Researcher: The target is an AlpA family transcriptional regulator from Betaproteobacteria: MQAAPSATTSTTADDSPTLLLRLPAVMKMTGLGRSTIYRLVAQQRFPCPVRIANRAVAWRRSDVYQWSDARPAATH

The starting design is an 89-residue minibinder: SLAANKRRVAALVARPIEDPEATNREAERLDQDVFSEMLSMPPSKARETKRSKQEFADLFEQLGKRLNPARRRHRRRRAGGGGAAAANQ

Here is the predicted structure of the unmutated complex.
């Protein structure tokens, strides 16, 4: 049920302690192609991006690092 | 909407790559719109959203192959621009 996790859960908007990466930076950092990241996100096997502006999203660098360190499921 | 964004990406993939830098800039804009919209999608549309994400992945894979220097050395395909759009099926 998506209706329950309202933007309120993330409304603190206080995720500034980490660097935020746009998709090209994520691609460079992980070595993944754009299409691969889209597939992993679709499968919920990549960290979810955060909204940083009206129509802008970014990934927390720490989330991407943790994902990279924990790579057991990315191989299918 | 995701359908409109799919059309924008498909159009980008289908047209000849005359300026790879401009193509990348447009893809980056589309990424922002696509992911922003996906973040707003309700769970009742989770299956549809997942399918759309896979379609975007397929489209961008096609674009990446056309941009990939390993398979194209930038293709010096000045006269054969139409051939580069052969991904049209």
């Amino acid at each position: 049920m998506q209706a329950a996790p309202s933007a309120t859960t993330s409304t603190t908007a206080d995720d500034s302690p980490t660097l935020l990466l746009r998709l090209p930076a994520v691609m460079k950092m992980t070595g993944l192609g754009r299409s691969t990241i889209y597939r992993l996100v679709a499968q919920q096997r990549f960290p979810c991006p955060v909204r940083i502006a009206n129509r802008a999203v970014a990934w927390r660098r720490s989330d991407v690092y943790q994902w990279s360190d924990a790579r057991p499921a990315a191989t299918h | 909407s995701l359908a409109a964004n799919k059309r924008r990406v498909a159009a980008l993939v289908a047209r000849p790559i005359e300026d790879p830098e401009a193509t990348n800039r447009e893809a980056e804009r589309l990424d922002q719109d696509v992911f922003s919209e996906m973040l707003s999608m309700p769970p009742s549309k989770a299956r549809e959203t997942k399918r759309s994400k896979q379609e975007f992945a397929d489209l961008f894979e096609q674009l990446g192959k056309r941009l990939n220097p390993a398979r194209r050395r930038h293709r010096r395909r000045r006269a054969g621009g139409g051939g580069a759009a052969a991904a049209n099926q």

How does it sit?

Modeller: All structures and binding changes here are computed predictions, not measurements. The binder's second and third helices meet around target Y38. From helix 2, D31 pairs with target R34, F35 lies against a hydrophobic patch, and S36 and S40 hydrogen-bond to target R51. From helix 3, A57 rests against the helix carrying target Y38, while D58 and E61 pair with target R39.

Researcher: The start is our parent sequence until a variant outperforms it. The first step is D31E+D58G. Binder D31 touches target L23, salt-bridges to R34 and hydrogen-bonds to Y38; D58 pairs with target R39. What happens?

Modeller: Predicted binding is far weaker, with no reliable placement of the binder. Glutamate may overreach the polar partners, while glycine removes a charge and may loosen the helix. Either could be responsible.

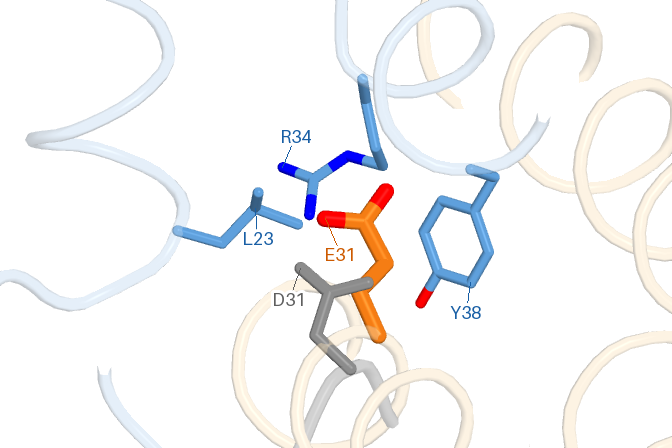
D31E laid onto the parent pose near target L23, R34 and Y38, with the old side chain gray, the new one orange and target residues blue. Dashes in these pictures mark polar contacts in a single prediction; the discussion ignores those that don't recur across predictions.

Researcher: What about D33E+S36W? Binder D33 salt-bridges to target R55, and S36 touches that arginine and hydrogen-bonds to target R51.

Modeller: The modelled interface deteriorates. The binder sits differently: E33 has no lasting contact, and W36 meets target M29 and hydrogen-bonds to the K28 backbone. Tryptophan may be too bulky for the serine's site, though its effect is not isolated.

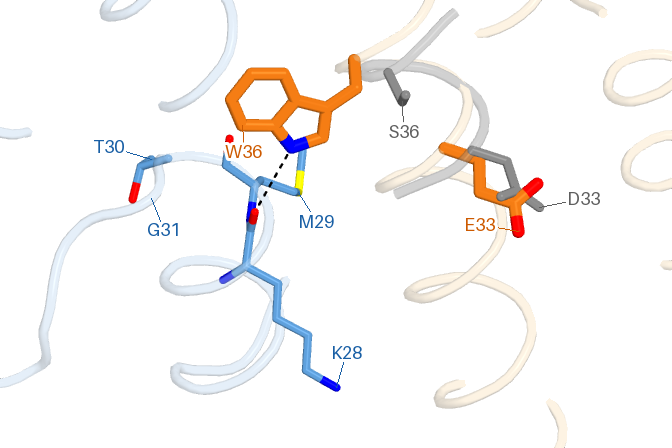
D33E+S36W, with the old binder laid onto the new pose, near target K28, M29, T30 and G31.

Researcher: And E28V+F35I? Binder E28 leans on target P24, and F35 on target Y38, V41, V57 and W59.

Modeller: The pair is predicted to destabilize the complex severely, and no dependable arrangement emerges. Short, branched isoleucine probably fills the patch poorly, but E28V may contribute.

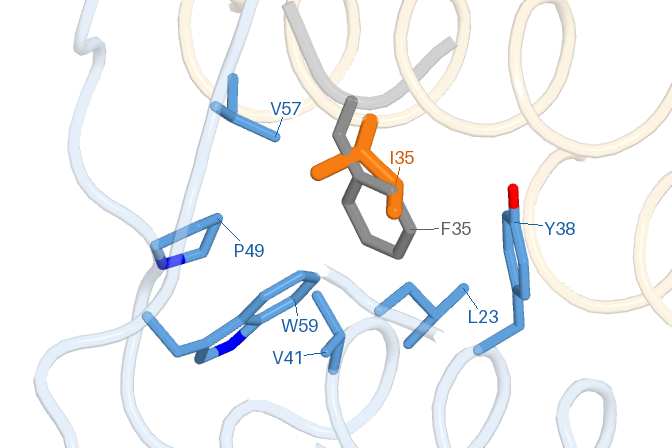
F35I laid onto the parent pose among target L23, Y38, V41, P49, V57 and W59.

Researcher: F35L+S36N changes that same phenylalanine and the serine bonded to target R51. How does it fare?

Modeller: Predicted binding is reduced. N36 keeps the hydrogen bonds to target R51 and touches V57. L35 retains target Y38, V57 and W59 but misses V41, and binder K50, K53 and F56 also lose contacts. Leucine may only partly replace the ring, although the asparagine could matter too.

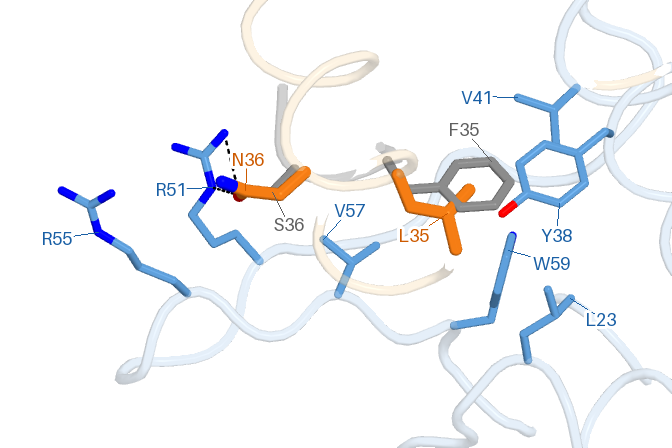
F35L+S36N with target L23, Y38, V41, R51, R55, V57 and W59.

Researcher: What does F35K do alone, in that same hydrophobic patch?

Modeller: The modelled interface deteriorates sharply, leaving the binder's position uncertain. Losing the ring and burying a charge among nonpolar side chains is probably costly.

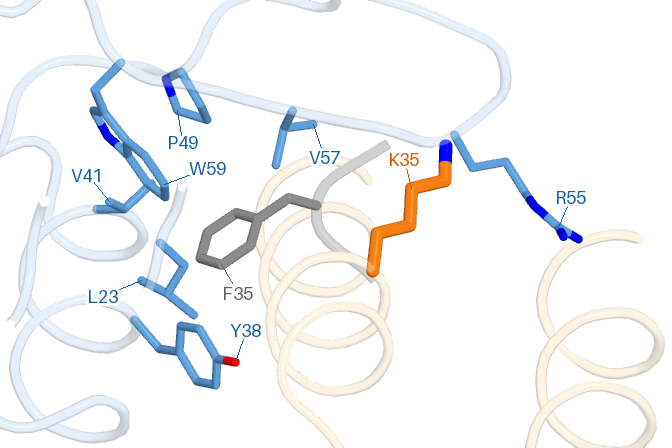
F35K with target L23, Y38, V41, P49, R55, V57 and W59.

Researcher: Binder K53 lies against target V41 and A42. What follows from K53M?

Modeller: Predicted binding is stronger, and this becomes the parent sequence. M53 contacts target Y38 and A42. Binder F35 now reaches target P49, and binder M38 reaches target V41 and P49. A flexible, uncharged side chain likely suits this nonpolar surface and lets its neighbours settle closer.

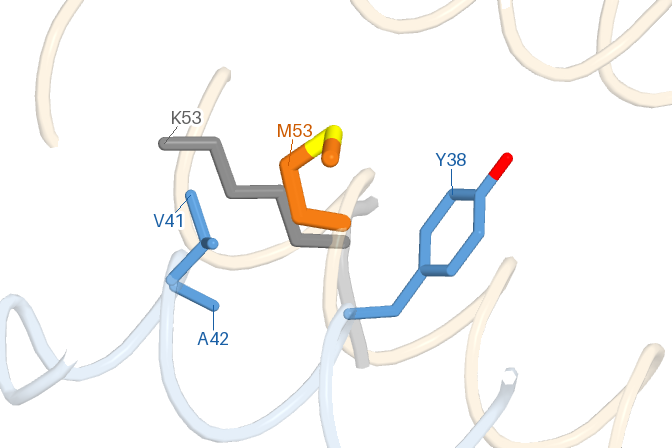
K53M beside target Y38, V41 and A42.

Researcher: Next is F35Y+L39Y. Binder F35 occupies its patch, and L39 touches target P49, V50, R51 and V57.

Modeller: Together they are predicted to destabilize the complex. Y35 gains target L23 and a hydrogen bond to the Y38 backbone but loses P49 and V57. Binder Y39 shifts to target V41, C48 and P49. Neither holds target V57, so lost packing on the strands may outweigh the added bond.

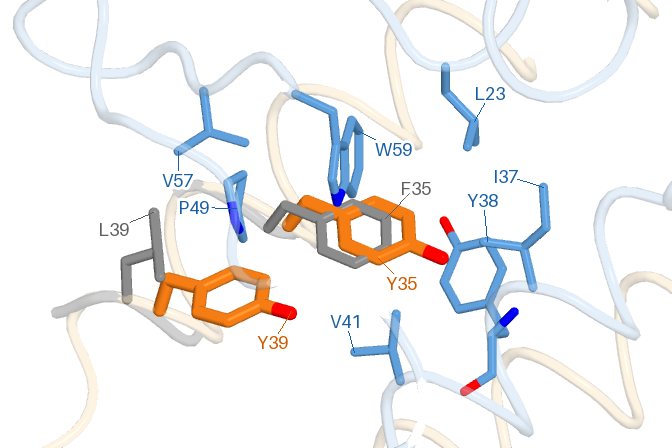
F35Y+L39Y with target L23, I37, Y38, V41, P49, V57 and W59.

Researcher: How about A57D+F60A? Binder A57 rests on target S35, Y38 and R39, and F60 on target R34 and Y38.

Modeller: Predicted binding is greatly reduced, without a trustworthy bound structure. Aspartate may crowd a tight site, while alanine removes aromatic cover from target Y38. Their effects cannot be separated here.

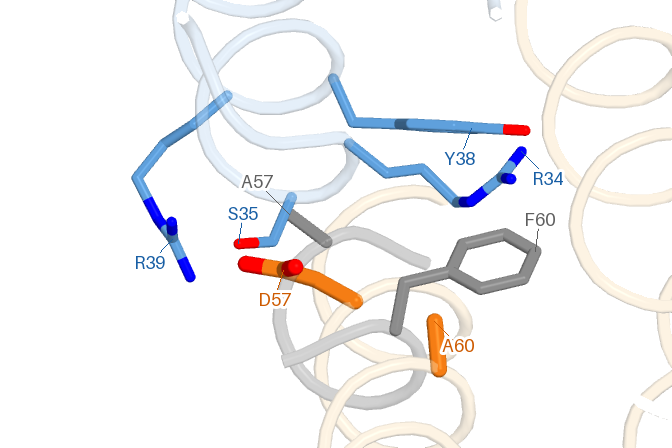
A57D+F60A laid onto the parent pose near target R34, S35, Y38 and R39.

Researcher: D31M replaces the aspartate bonded to target R34 and Y38. What is the result?

Modeller: Much weaker predicted binding. M31 touches target L23 and Y38, but the salt bridge and hydrogen bond are gone. Binder N24 and E28 take up target R34, apparently without making up for the missing carboxylate.

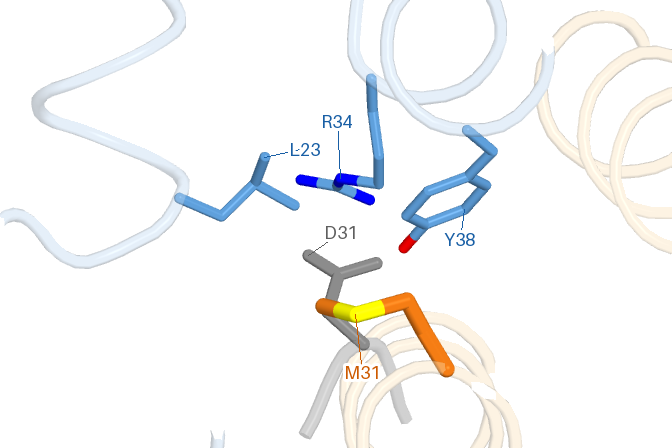
D31M beside target L23, R34 and Y38.

Researcher: And D31W, at the same site between target L23, R34 and Y38?

Modeller: It is predicted to destabilize the complex greatly. W31 spreads over target L23, Y38, V57 and W59, while binder E28 leaves target P24 for R34. Extra hydrophobic contact seems a poor exchange for the aspartate's polar bonds.

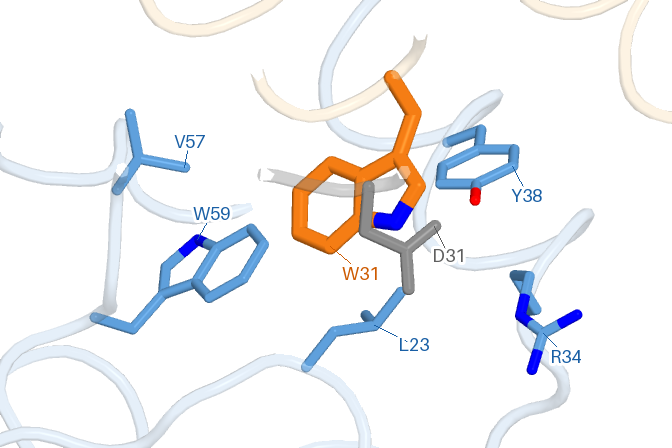
D31W with target L23, R34, Y38, V57 and W59.

Researcher: A57L changes only the alanine facing target S35, Y38 and R39. What happens?

Modeller: The modelled interface deteriorates badly, and the binder cannot be placed with confidence. The helices probably approach too closely here to admit leucine.

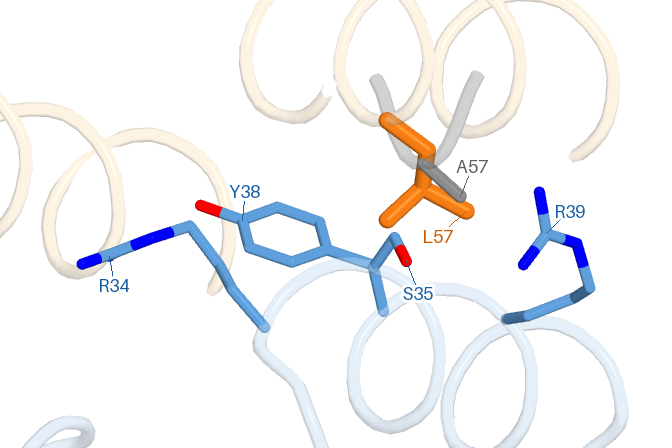
A57L laid onto the parent pose near target R34, S35, Y38 and R39.

Researcher: What about F35R+F60M? Both binder rings touch target Y38, with F35 in the hydrophobic patch and F60 also against target R34.

Modeller: Predicted binding is far weaker, and no convincing pose results. Arginine plausibly brings the same buried-charge problem as lysine at binder position 35, though F60M may add to it.

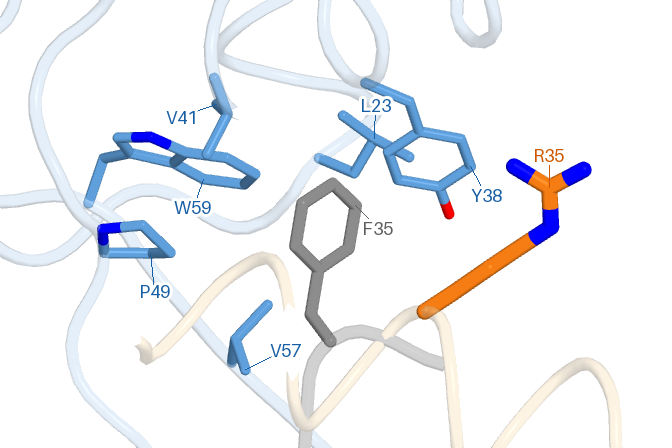
F35R with target L23, Y38, V41, P49, V57 and W59.

Researcher: D31Q puts an amide in place of the acid paired with target R34. How does that compare?

Modeller: Predicted binding is sharply reduced. Q31 still touches target L23, R34 and Y38, with a hydrogen bond to R34 and a backbone hydrogen bond with Y38. It cannot form the salt bridge, which suggests that charge, and perhaps aspartate's shorter reach, matters.

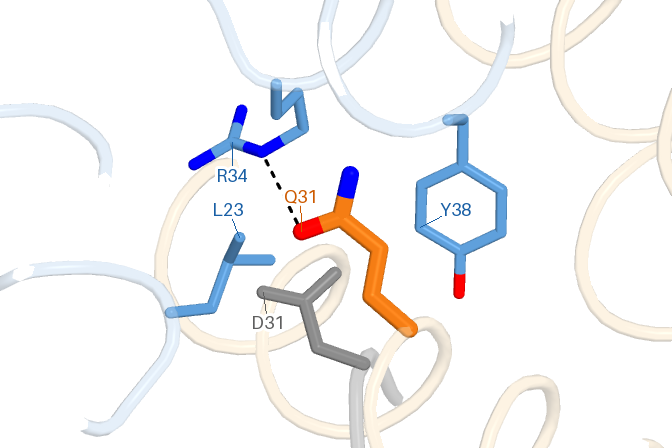
D31Q beside target L23, R34 and Y38.

Researcher: Next is K50E+Q54L. Binder K50 contacts target A42, while Q54 only grazes target A42 and Q43.

Modeller: Predicted binding is essentially unchanged, so the parent sequence stays. E50 keeps target A42, and L54 lies against target R39 and A42. The added packing may count for little, or the charge reversal may offset it.

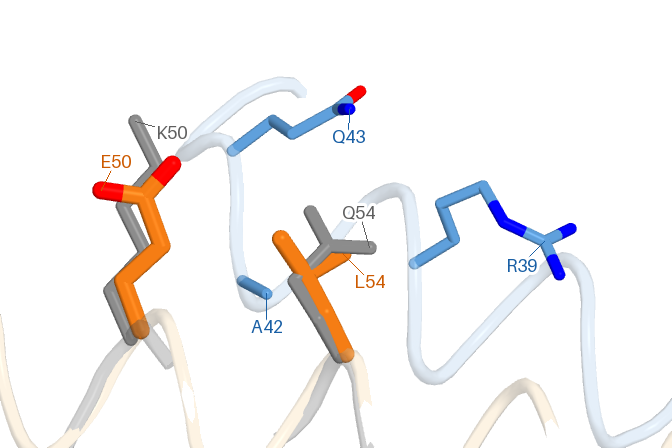
K50E+Q54L with target R39, A42 and Q43.

Researcher: And Q54L+R71L? That combines the same lightly engaged glutamine with a binder arginine that has no persistent target contact.

Modeller: The modelled interface improves, and both edits join K53M in the parent sequence. L54 again meets target R39 and A42, while L71 makes no lasting contact. Binder K50 gains target Q43, but M53 loses target A42, A57 loses target Y38, and binder R8 nears the like-charged target R55. Leucine packing may help, yet neither edit appears alone, and the contacts do not explain why this pair outperforms the previous one.

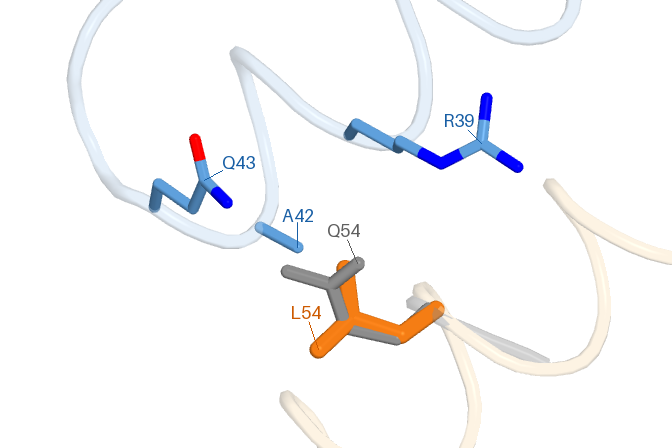
Q54L beside target R39, A42 and Q43.

Researcher: What does K65R+A79R do? Neither binder residue consistently touches the target.

Modeller: It leaves predicted binding about the same and is not carried forward. Neither arginine engages the target steadily, which probably explains the indifference.

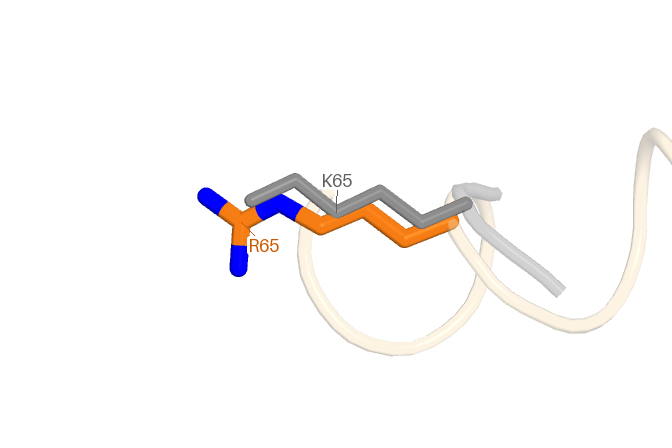
K65R, with no target residue near enough to draw.

Researcher: Binder A27 just brushes target R34. What about A27W?

Modeller: Predicted binding is weaker. W27 lies against target R34, but binder F60 loses its contact with that arginine. The large ring may displace a more useful interaction.

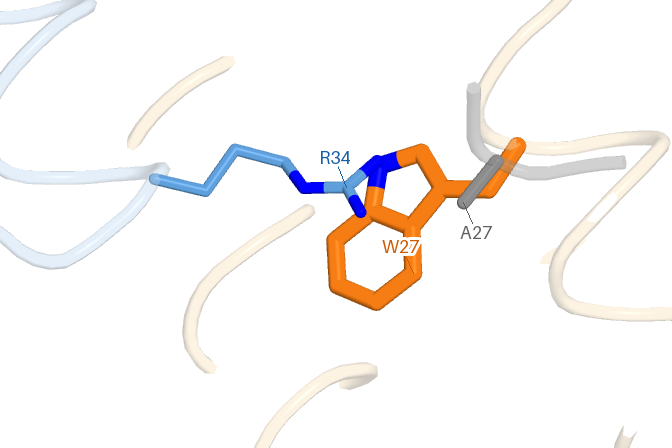
A27W beside target R34.

Researcher: How does D31Q fare in the current parent sequence, where the aspartate still bonds to target R34 and Y38?

Modeller: The modelled interface deteriorates greatly. Q31 touches target L23, R34 and Y38 and makes a backbone hydrogen bond with Y38, but has no polar bond to R34. As with methionine, tryptophan and the earlier glutamine, binder E28 loses target P24. The helix 3 edits apparently cannot compensate for the aspartate.

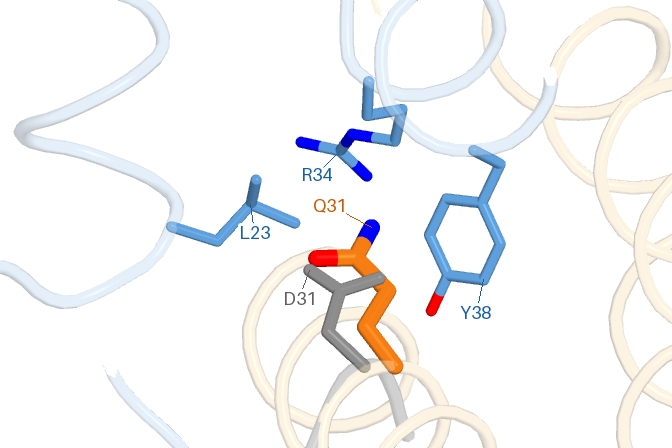
D31Q with target L23, R34 and Y38.

Researcher: Which design is best overall?

Modeller: The one carrying K53M+Q54L+R71L, with a confidently modelled interface and far stronger predicted binding than the start: SLAANKRRVAALVARPIEDPEATNREAERLDQDVFSEMLSMPPSKARETKRSMLEFADLFEQLGKRLNPALRRHRRRRAGGGGAAAANQ

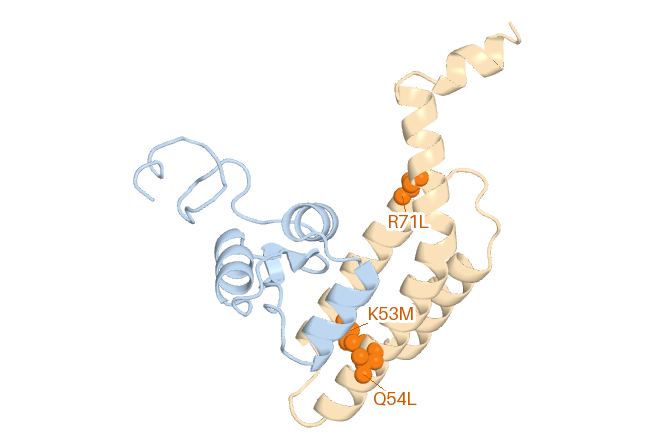
The whole final complex, with the target pale blue, the binder pale orange and side chains that differ from the start as orange spheres.

Researcher: What does this target want from a binder?

Modeller: The predictions favor a close hydrophobic fit around target Y38, bordered by polar partners for the target's arginines. Single edits give the clearest guidance: aspartate at binder position 31 for target R34 and Y38, phenylalanine at 35 for the patch around target V41, V57 and W59, a small alanine at 57, and methionine over lysine at 53.

Paired edits give less certain support for binder S36 beside target R51, L39 against the target's strands, F60 over target R34 and Y38, and L54 against target R39 and A42, accompanied by L71. The best model also keeps binder D33 paired with target R55, and D58 and E61 with target R39.

The predictions argue against replacing binder D31, even with a similar amide, putting positive charge at 35, or adding bulk at 57 or 27. They favor adding nonpolar contact along helix 3 while leaving the aspartate and the aromatic core intact.